Client: The target is the plasmid stabilization protein ParE from Mesorhizobium: MRHELTQPAERDIRDILRNSMQMFGPQQVRSYARIIERGLELVSEDPDRPGSIERDELAAGVRLLHLEIAARRRGGAAHCLYYMKGRLSDETIGVIVVRVLHERMEPRHRVIRALKNVARAKAGSPEIPDGDEPSSGPGSSFESS

The starting antibody Fv, with each chain numbered sequentially, is: VH: EVQLVESGGGLVKPGGSLKLSCTASGFIGLLSVDSWVRQTPEKRLEWVAFIKVSSGSTYYPDTVKGRFTISRDNAENTLYLQMSSLKSEDTAIYYCARIYARIEAYWGLGTTLTVSS VL: DIQMTQSPSSLSASLGGRVTITCKASQDIYDDLAWYQHKPGKGPRLLIHYAKFSAPGIPSRFSGSGSGRDYSFSISNLEPEDVATYYCLQEYSGFSFGAGTKLELK

A model of the two together, with the target as the first chain:
Amino acid sequence: MRHELTQPAERDIRDILRNSMQMFGPQQVRSYARIIERGLELVSEDPDRPGSIERDELAAGVRLLHLEIAARRRGGAAHCLYYMKGRLSDETIGVIVVRVLHERMEPRHRVIRALKNVARAKAGSPEIPDGDEPSSGPGSSFESS
Amino acid sequence: EVQLVESGGGLVKPGGSLKLSCTASGFIGLLSVDSWVRQTPEKRLEWVAFIKVSSGSTYYPDTVKGRFTISRDNAENTLYLQMSSLKSEDTAIYYCARIYARIEAYWGLGTTLTVSS
Amino acid sequence: DIQMTQSPSSLSASLGGRVTITCKASQDIYDDLAWYQHKPGKGPRLLIHYAKFSAPGIPSRFSGSGSGRDYSFSISNLEPEDVATYYCLQEYSGFSFGAGTKLELK
Repeated sequence: MRHELTQPAERDIRDILRNSMQMFGPQQVRSYARIIERGLELVSEDPDRPGSIERDELAAGVRLLHLEIAARRRGGAAHCLYYMKGRLSDETIGVIVVRVLHERMEPRHRVIRALKNVARAKAGSPEIPDGDEPSSGPGSSFESS
Repeated sequence: EVQLVESGGGLVKPGGSLKLSCTASGFIGLLSVDSWVRQTPEKRLEWVAFIKVSSGSTYYPDTVKGRFTISRDNAENTLYLQMSSLKSEDTAIYYCARIYARIEAYWGLGTTLTVSS
Repeated sequence: DIQMTQSPSSLSASLGGRVTITCKASQDIYDDLAWYQHKPGKGPRLLIHYAKFSAPGIPSRFSGSGSGRDYSFSISNLEPEDVATYYCLQEYSGFSFGAGTKLELK
């Protein structure tokens, strides 16, 4: 299956990698970028894969994959992919990565707002921002390889 | 190791069309951004198109929007720039580039486009 | 669109000397700034990424600093191979280059 990221998910990844550079330097940025890429591949290959978690209480069809699974190392990642199956921009069915959030972040409002922004973008309406909450947590819970 | 090679440059009359190609070899990550950058005769560098490898999303500055189209052929690991309605100010050396996670950058040697009557 | 104001437009300096180039962004870019070297007949070469970290294989005499909107790039112990044009690039929102600085040796 193909995947697409919401604009919030793209910003989440940018912020995670920028924070990793500032806290740990370029080797950690490279390593964590590979982990994120592996996570994206895993959910695209099998959206219902073992180790993923149903999170329908956030919105119908939403699932979670903890990036520690992609890292294949205990403590190797501190972020979660929130994703679902849906119609992509080319009208095919694929995986929509809704957010990439630190494991300590409360996902409900962040996931719901990102999904509303997808609907608003299709209607040509302005995006609703996240407010003051950070999209990624502090680097202290992020382990380097 | 990533290597990028541009081709397809040449002399075109105003209003004409041309398609540039960039053949890539080596690693491509999903967090890569592939792009076309041009150097004008005034030695300015201008970003003219980019495409995100993961999503296929494209971006253009207003100066080329509607006239230029970036695309990728994943099977051939090739980046394209379709240019139409060419103007004299489009005269430049065109480089393809691949930037991975803002920590690695790979550039070609460029291909020259001249737009002249 | 984020505008990058790079200065000076040209420099002339002695072998073994030191030069400094600055870029100012029209808004905060959160260290998403790179410094490039460009020589005729070659592709641009990444020197510094994330404002202050050297790219692989880049000599330590190339350095970057700054934050927010204000960034600086320095070359120490100038060598003949450093004759080139230097550009900053913001990568925070889209991509925008500074106008460039041409470096010549006396």

Consultant: The structures and outcomes discussed here come from a structural model, so they are plausible predictions that no measurement has verified.

Client: The first trial is heavy Tyr100Leu + light Tyr50Leu. What happens?

Consultant: It is predicted to bind much worse. Heavy Tyr100 lies against target Ala33 and hydrogen-bonds to Glu37, while light Tyr50 covers target Arg18 and Met21. Leucine offers neither ring nor hydroxyl, but the variant has no reliable pose, and the blame cannot be divided.

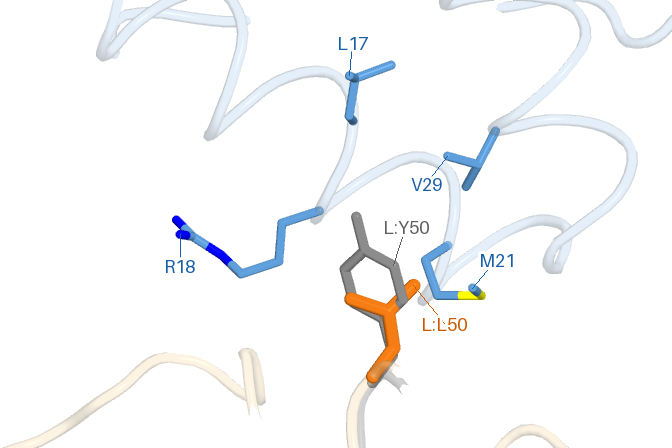
Light Tyr50Leu, overlaid on the earlier pose near target Arg18 and Met21, with the old side chain gray, the new orange and target residues blue. Here and below, any dashes link polar atoms that lie close in one sampled model; the text follows the consensus of the predictions, so the two can differ.

Client: What about heavy Leu30His + heavy Ile103Val?

Consultant: Predicted affinity decreases. His30 keeps the backbone hydrogen bond to target Glu37 but trades Glu41 for His3. The shorter Val103 touches target Val29 without reaching Arg30. The binder shifts, and heavy Ser55 meets target Glu4. Lost packing at either position could be responsible.

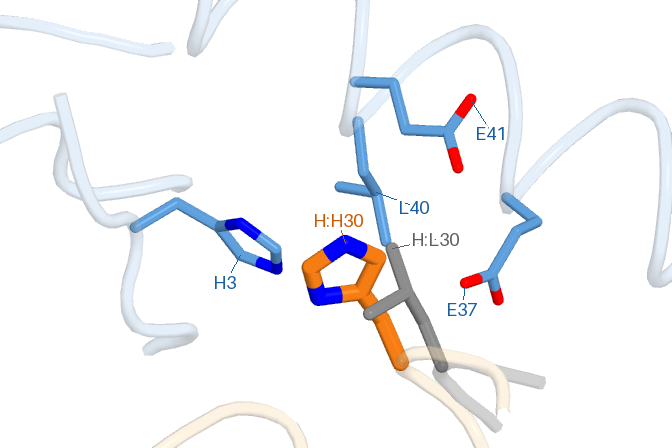
Heavy Leu30His beside target His3, Glu37 and Glu41.

Client: And heavy Tyr100Ile alone?

Consultant: This is expected to be a weaker binder. Isoleucine makes no lasting target contact, giving up the packing and the hydrogen bond to Glu37. The position appears to need tyrosine's reach, its hydroxyl or both.

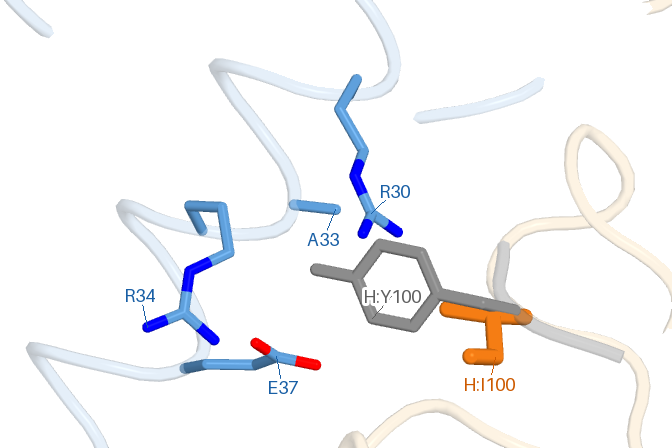
Heavy Tyr100Ile near target Ala33 and Glu37.

Client: How does heavy Leu31Tyr + heavy Tyr100Trp fare?

Consultant: Predicted affinity decreases sharply. Leu31 normally nestles against target Ile13, Ala33 and Glu37, sharing the last two with Tyr100. Enlarging both may crowd this helical surface, though no dependable pose emerges to confirm that.

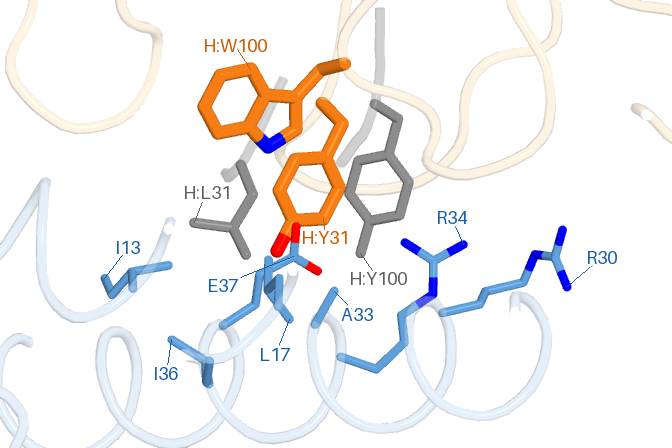
Heavy Leu31Tyr + heavy Tyr100Trp, overlaid on the earlier pose near target Ile13, Ala33 and Glu37.

Client: Next is heavy Ile103Tyr + light Asp32Glu.

Consultant: The pair is predicted to bind worse. Tyr103 adds target Met21 to its contacts with Val29 and Arg30, and Glu32 forms salt bridges with target Arg14 and Arg18, where Asp32 reaches only Arg18. These apparent gains don't explain the result, though the binder does move. The starting design is still the baseline.

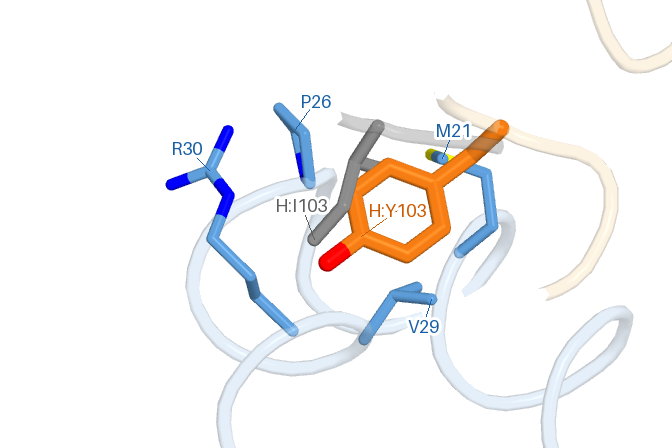
Heavy Ile103Tyr among target Met21, Val29 and Arg30.

Client: What does light Tyr30Arg + light Tyr92Glu do?

Consultant: Predicted affinity increases, and both enter the baseline. Tyr92 rests on target Arg14, whereas Glu92 forms a salt bridge with Arg18. Tyr30 only grazes that arginine, but light Arg30 lies along it, makes a backbone hydrogen bond to it and pairs with target Asp15. Light Asp31 also hydrogen-bonds to target Gln22. The new pairings probably outweigh placing another positive charge near Arg14 and Arg18.

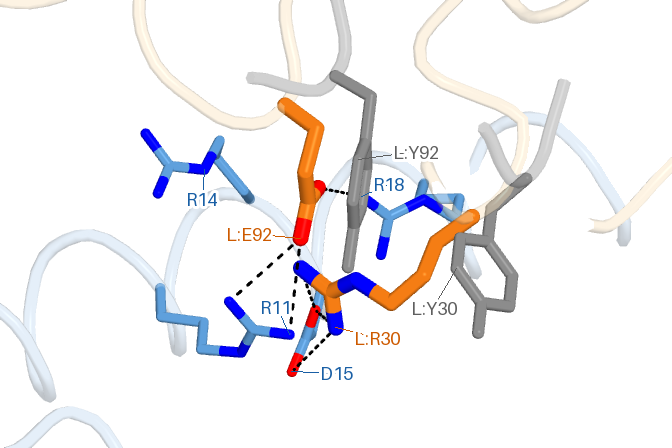
Light Tyr30Arg + light Tyr92Glu with target Arg14, Asp15 and Arg18.

Client: And light Tyr50His + light Gly94Leu?

Consultant: This is expected to be a stronger binder, so it becomes the baseline. His50 keeps target Met21 but releases Arg18, and neither residue at 94 engages the target. Heavy Ser55 gains a hydrogen bond to target Glu10, while heavy Tyr100 loses Ala33 and light Asp31 loses Gln22. The smaller ring might leave Arg18 freer for its acidic partners, but the contacts offer no clear explanation.

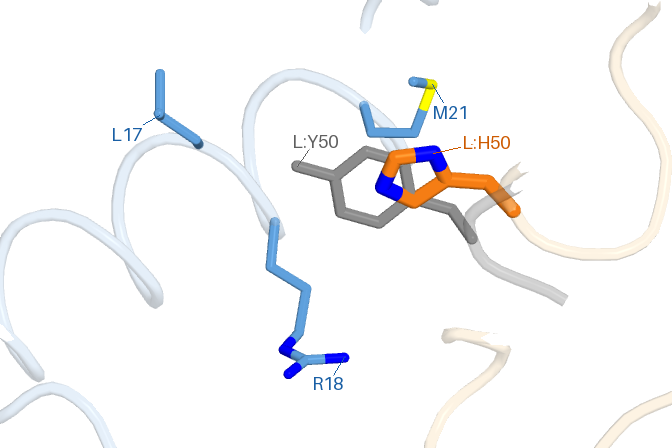
Light Tyr50His next to target Arg18 and Met21.

Client: What comes of heavy Gly29Asp + light His49Gln?

Consultant: It is predicted to bind far worse. Asp29 forms a salt bridge with target Arg34 but sits near the like-charged Glu37, which glycine only brushes. Framework His49 packs against target Met21 and Pro26, and glutamine hardly reaches them. Repulsion, lost ring packing or both could account for it.

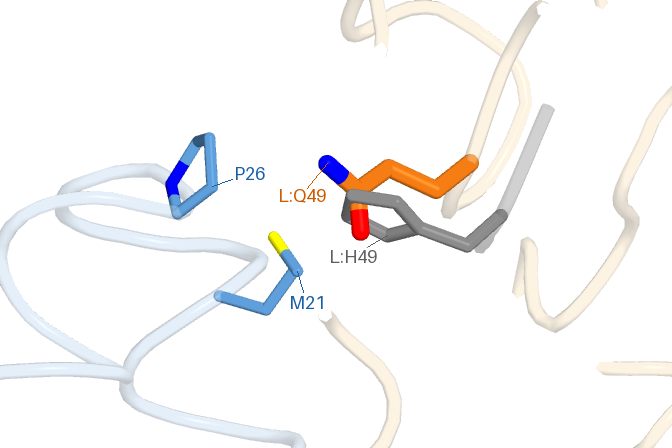
Light His49Gln near target Met21 and Pro26.

Client: How about heavy Leu31Tyr + light Glu91Gln?

Consultant: This is expected to be a much weaker binder. Leu31 contacts target Ile13, Ala33, Ile36 and Glu37, but tyrosine retains only Glu37 and loses the backbone hydrogen bond. Gln91 gives up a faint contact with target Arg14, and light Glu92 loses its backbone bond there. I suspect the ring fits the hydrophobic patch poorly, though the removed charge may matter too.

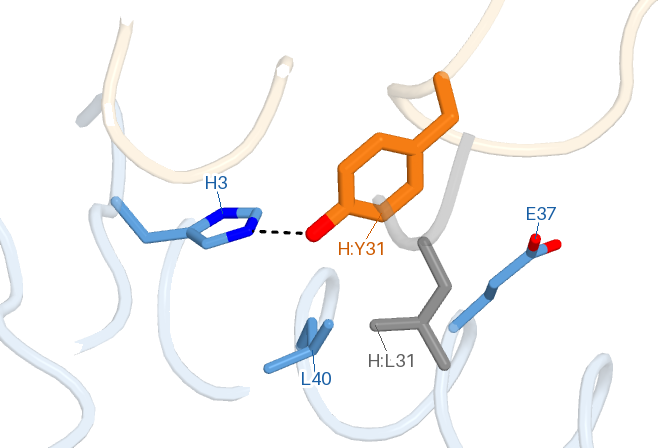
Heavy Leu31Tyr, with the old binder overlaid on the new pose, near target His3, Glu37 and Leu40.

Client: Then heavy Arg102Gly + light Glu92Ile?

Consultant: Predicted affinity decreases. Glycine removes a like charge near target Arg14, but also the packing against it. In the baseline, Glu92 forms salt bridges with both Arg14 and Arg18, whereas isoleucine merely skims Arg18, and the pose changes. Any relief from repulsion seems too small to cover those losses.

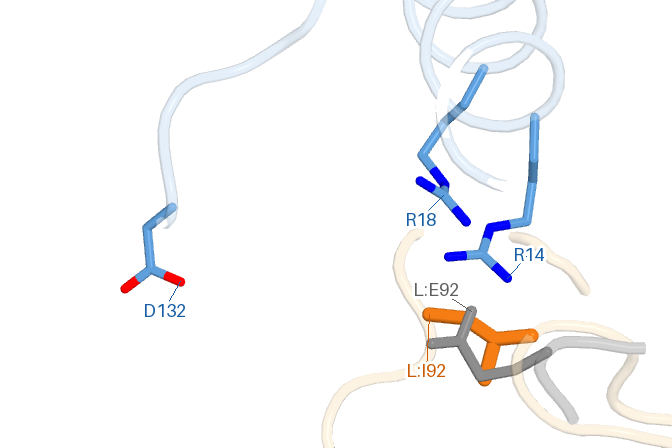
Light Glu92Ile beside target Arg14 and Arg18.

Client: What is the outcome for light Asp32Tyr + light Leu94Met?

Consultant: It is predicted to bind worse. Asp32 now pairs with target Arg14 and Arg18, while tyrosine only leans on Arg18, and light Glu92 also loses its salt bridge to that residue. Position 94 stays out of contact, so the missing carboxylate is the likelier cause.

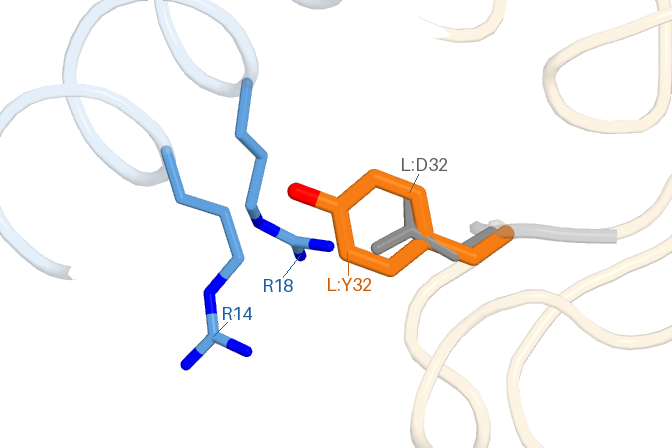
Light Asp32Tyr with target Arg14 and Arg18.

Client: And light Ala55Gln?

Consultant: Predicted affinity is essentially unchanged, and the baseline stands. Neither side chain holds a contact with the target, so the added amide apparently has nothing to offer.

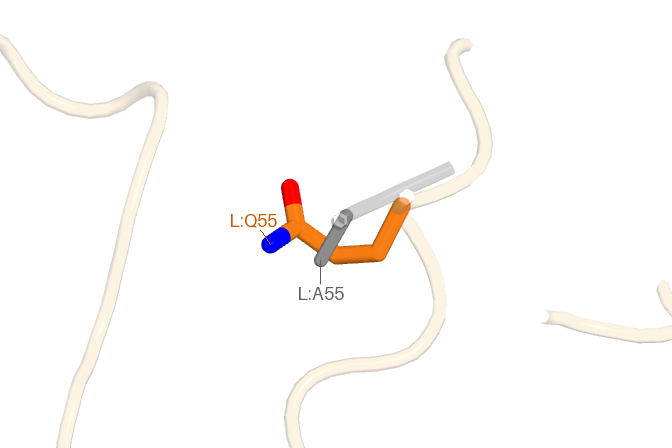
Light Ala55Gln, with no target residue near enough to draw.

Client: What about heavy Ala101Val?

Consultant: It is predicted to bind better and joins the baseline. Alanine scarcely reaches target Leu17, Val29 and Ala33, whereas valine packs against them all. Its extra methyl groups probably fill a hydrophobic gap, and this time the credit belongs to one substitution.

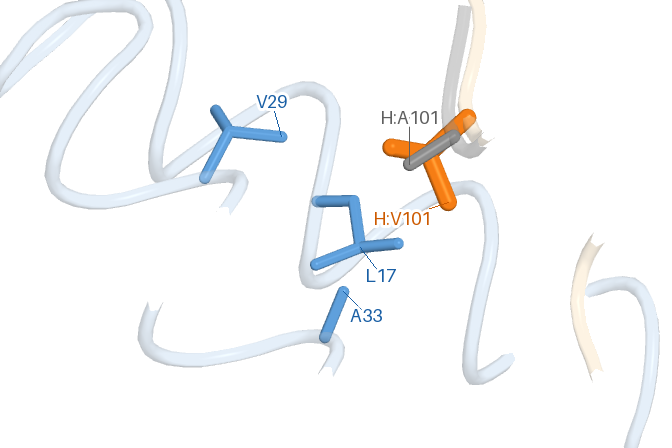
Heavy Ala101Val among target Leu17, Val29 and Ala33.

Client: How does heavy Ile28Thr + light Leu94Gly compare?

Consultant: It is expected to bind about as well, and is not kept. Neither position has a persistent target contact before or after. Restoring glycine at no evident cost suggests that light His50 supplied the earlier gain, although the accompanying substitution leaves some doubt.

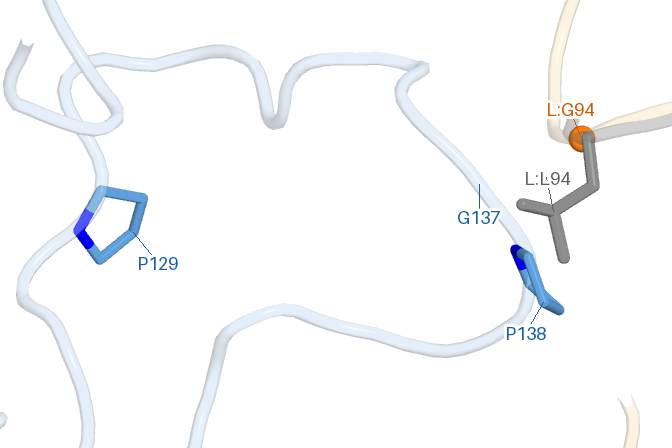
Light Leu94Gly near target Pro129, Gly137 and Pro138.

Client: And heavy Leu31Gly + light Glu92Leu?

Consultant: Predicted affinity decreases greatly. Glycine vacates the patch at target Ile13, Ala33 and Ile36, and Leu92 cannot form salt bridges with Arg14 or Arg18. The binder repositions, bringing heavy Ile103 against target Pro26, but that seems poor compensation for losing both hydrophobic packing and charge pairing.

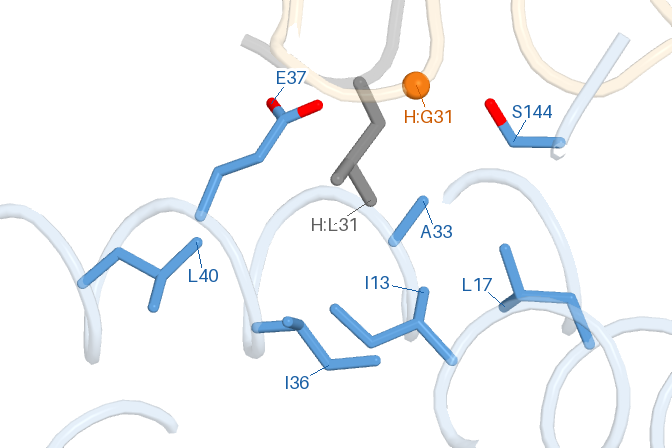
Heavy Leu31Gly facing target Ile13, Ala33, Ile36 and Glu37.

Client: What happens with heavy Ser54Asn + light Leu94Phe?

Consultant: Predicted affinity holds about level, so the baseline stays. Like serine, Asn54 only brushes target His3 and Leu5, and Phe94 finds no partner. Heavy Ser55 loses its hydrogen bond to target Glu10, suggesting that bond contributes little.

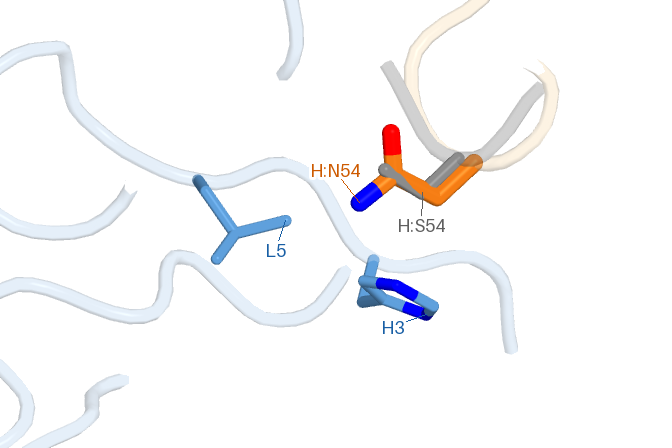
Heavy Ser54Asn near target His3 and Leu5.

Client: And heavy Ser54Asp + light Phe53Tyr?

Consultant: It is predicted to bind about the same and is not adopted. Asp54 remains peripheral, and Tyr53 covers target Met21 and Pro26 as phenylalanine does, so either ring seems to serve. Light Glu91 gains a backbone hydrogen bond to target Arg14, while heavy Ser55 again loses Glu10.

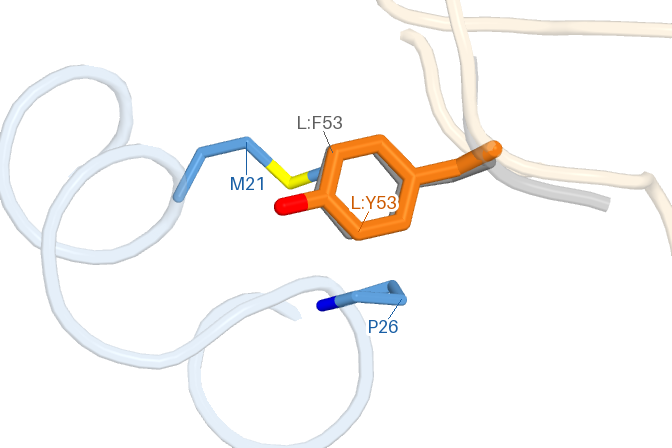
Light Phe53Tyr against target Met21 and Pro26.

Client: Which design is best overall?

Consultant: The one with heavy Ala101Val + light Tyr30Arg + light Tyr50His + light Tyr92Glu + light Gly94Leu. It has a confidently modelled interface and is predicted to bind far better than the start: VH: EVQLVESGGGLVKPGGSLKLSCTASGFIGLLSVDSWVRQTPEKRLEWVAFIKVSSGSTYYPDTVKGRFTISRDNAENTLYLQMSSLKSEDTAIYYCARIYVRIEAYWGLGTTLTVSS VL: DIQMTQSPSSLSASLGGRVTITCKASQDIRDDLAWYQHKPGKGPRLLIHHAKFSAPGIPSRFSGSGSGRDYSFSISNLEPEDVATYYCLQEESLFSFGAGTKLELK

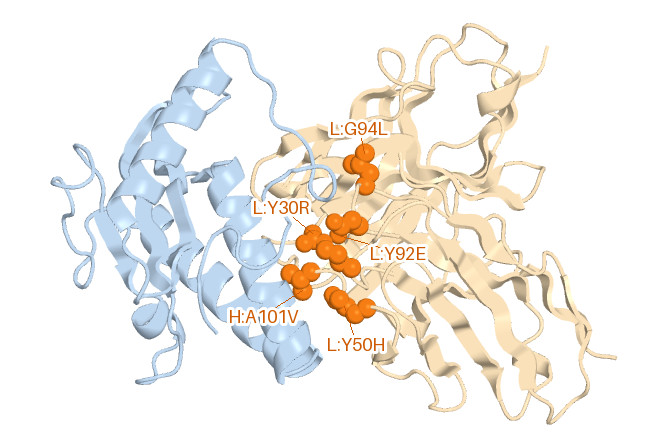
The final complex, with the target pale blue, the binder pale orange and side chains that differ from the start as orange spheres.

Client: So what does this target want from a binder?

Consultant: The predictions favor closely fitted aliphatic side chains on its helices: heavy Leu31 against target Ile13, Ala33 and Ile36, heavy Val101 against Leu17, Val29 and Ala33, and heavy Ile103 against Val29 and Arg30. Target Glu37 takes hydrogen bonds from heavy Tyr100 and the backbone of heavy 30 and 31.

Target Arg14 and Arg18 favor carboxylates at light 32 and 92, with light Arg30 accommodated alongside. Heavy Lys52 and Glu104 complement target Glu10 and Arg30. Around target Met21 and Pro26, the model favors rings at light 49, 50 and 53.

It disfavors replacing heavy Tyr100 and, judging from paired substitutions, resizing heavy 31 or 103, removing those light-chain acids or placing an acid beside target Glu37. The substitutions tried at heavy 28 and 54 and light 55 and 94 appear to matter little.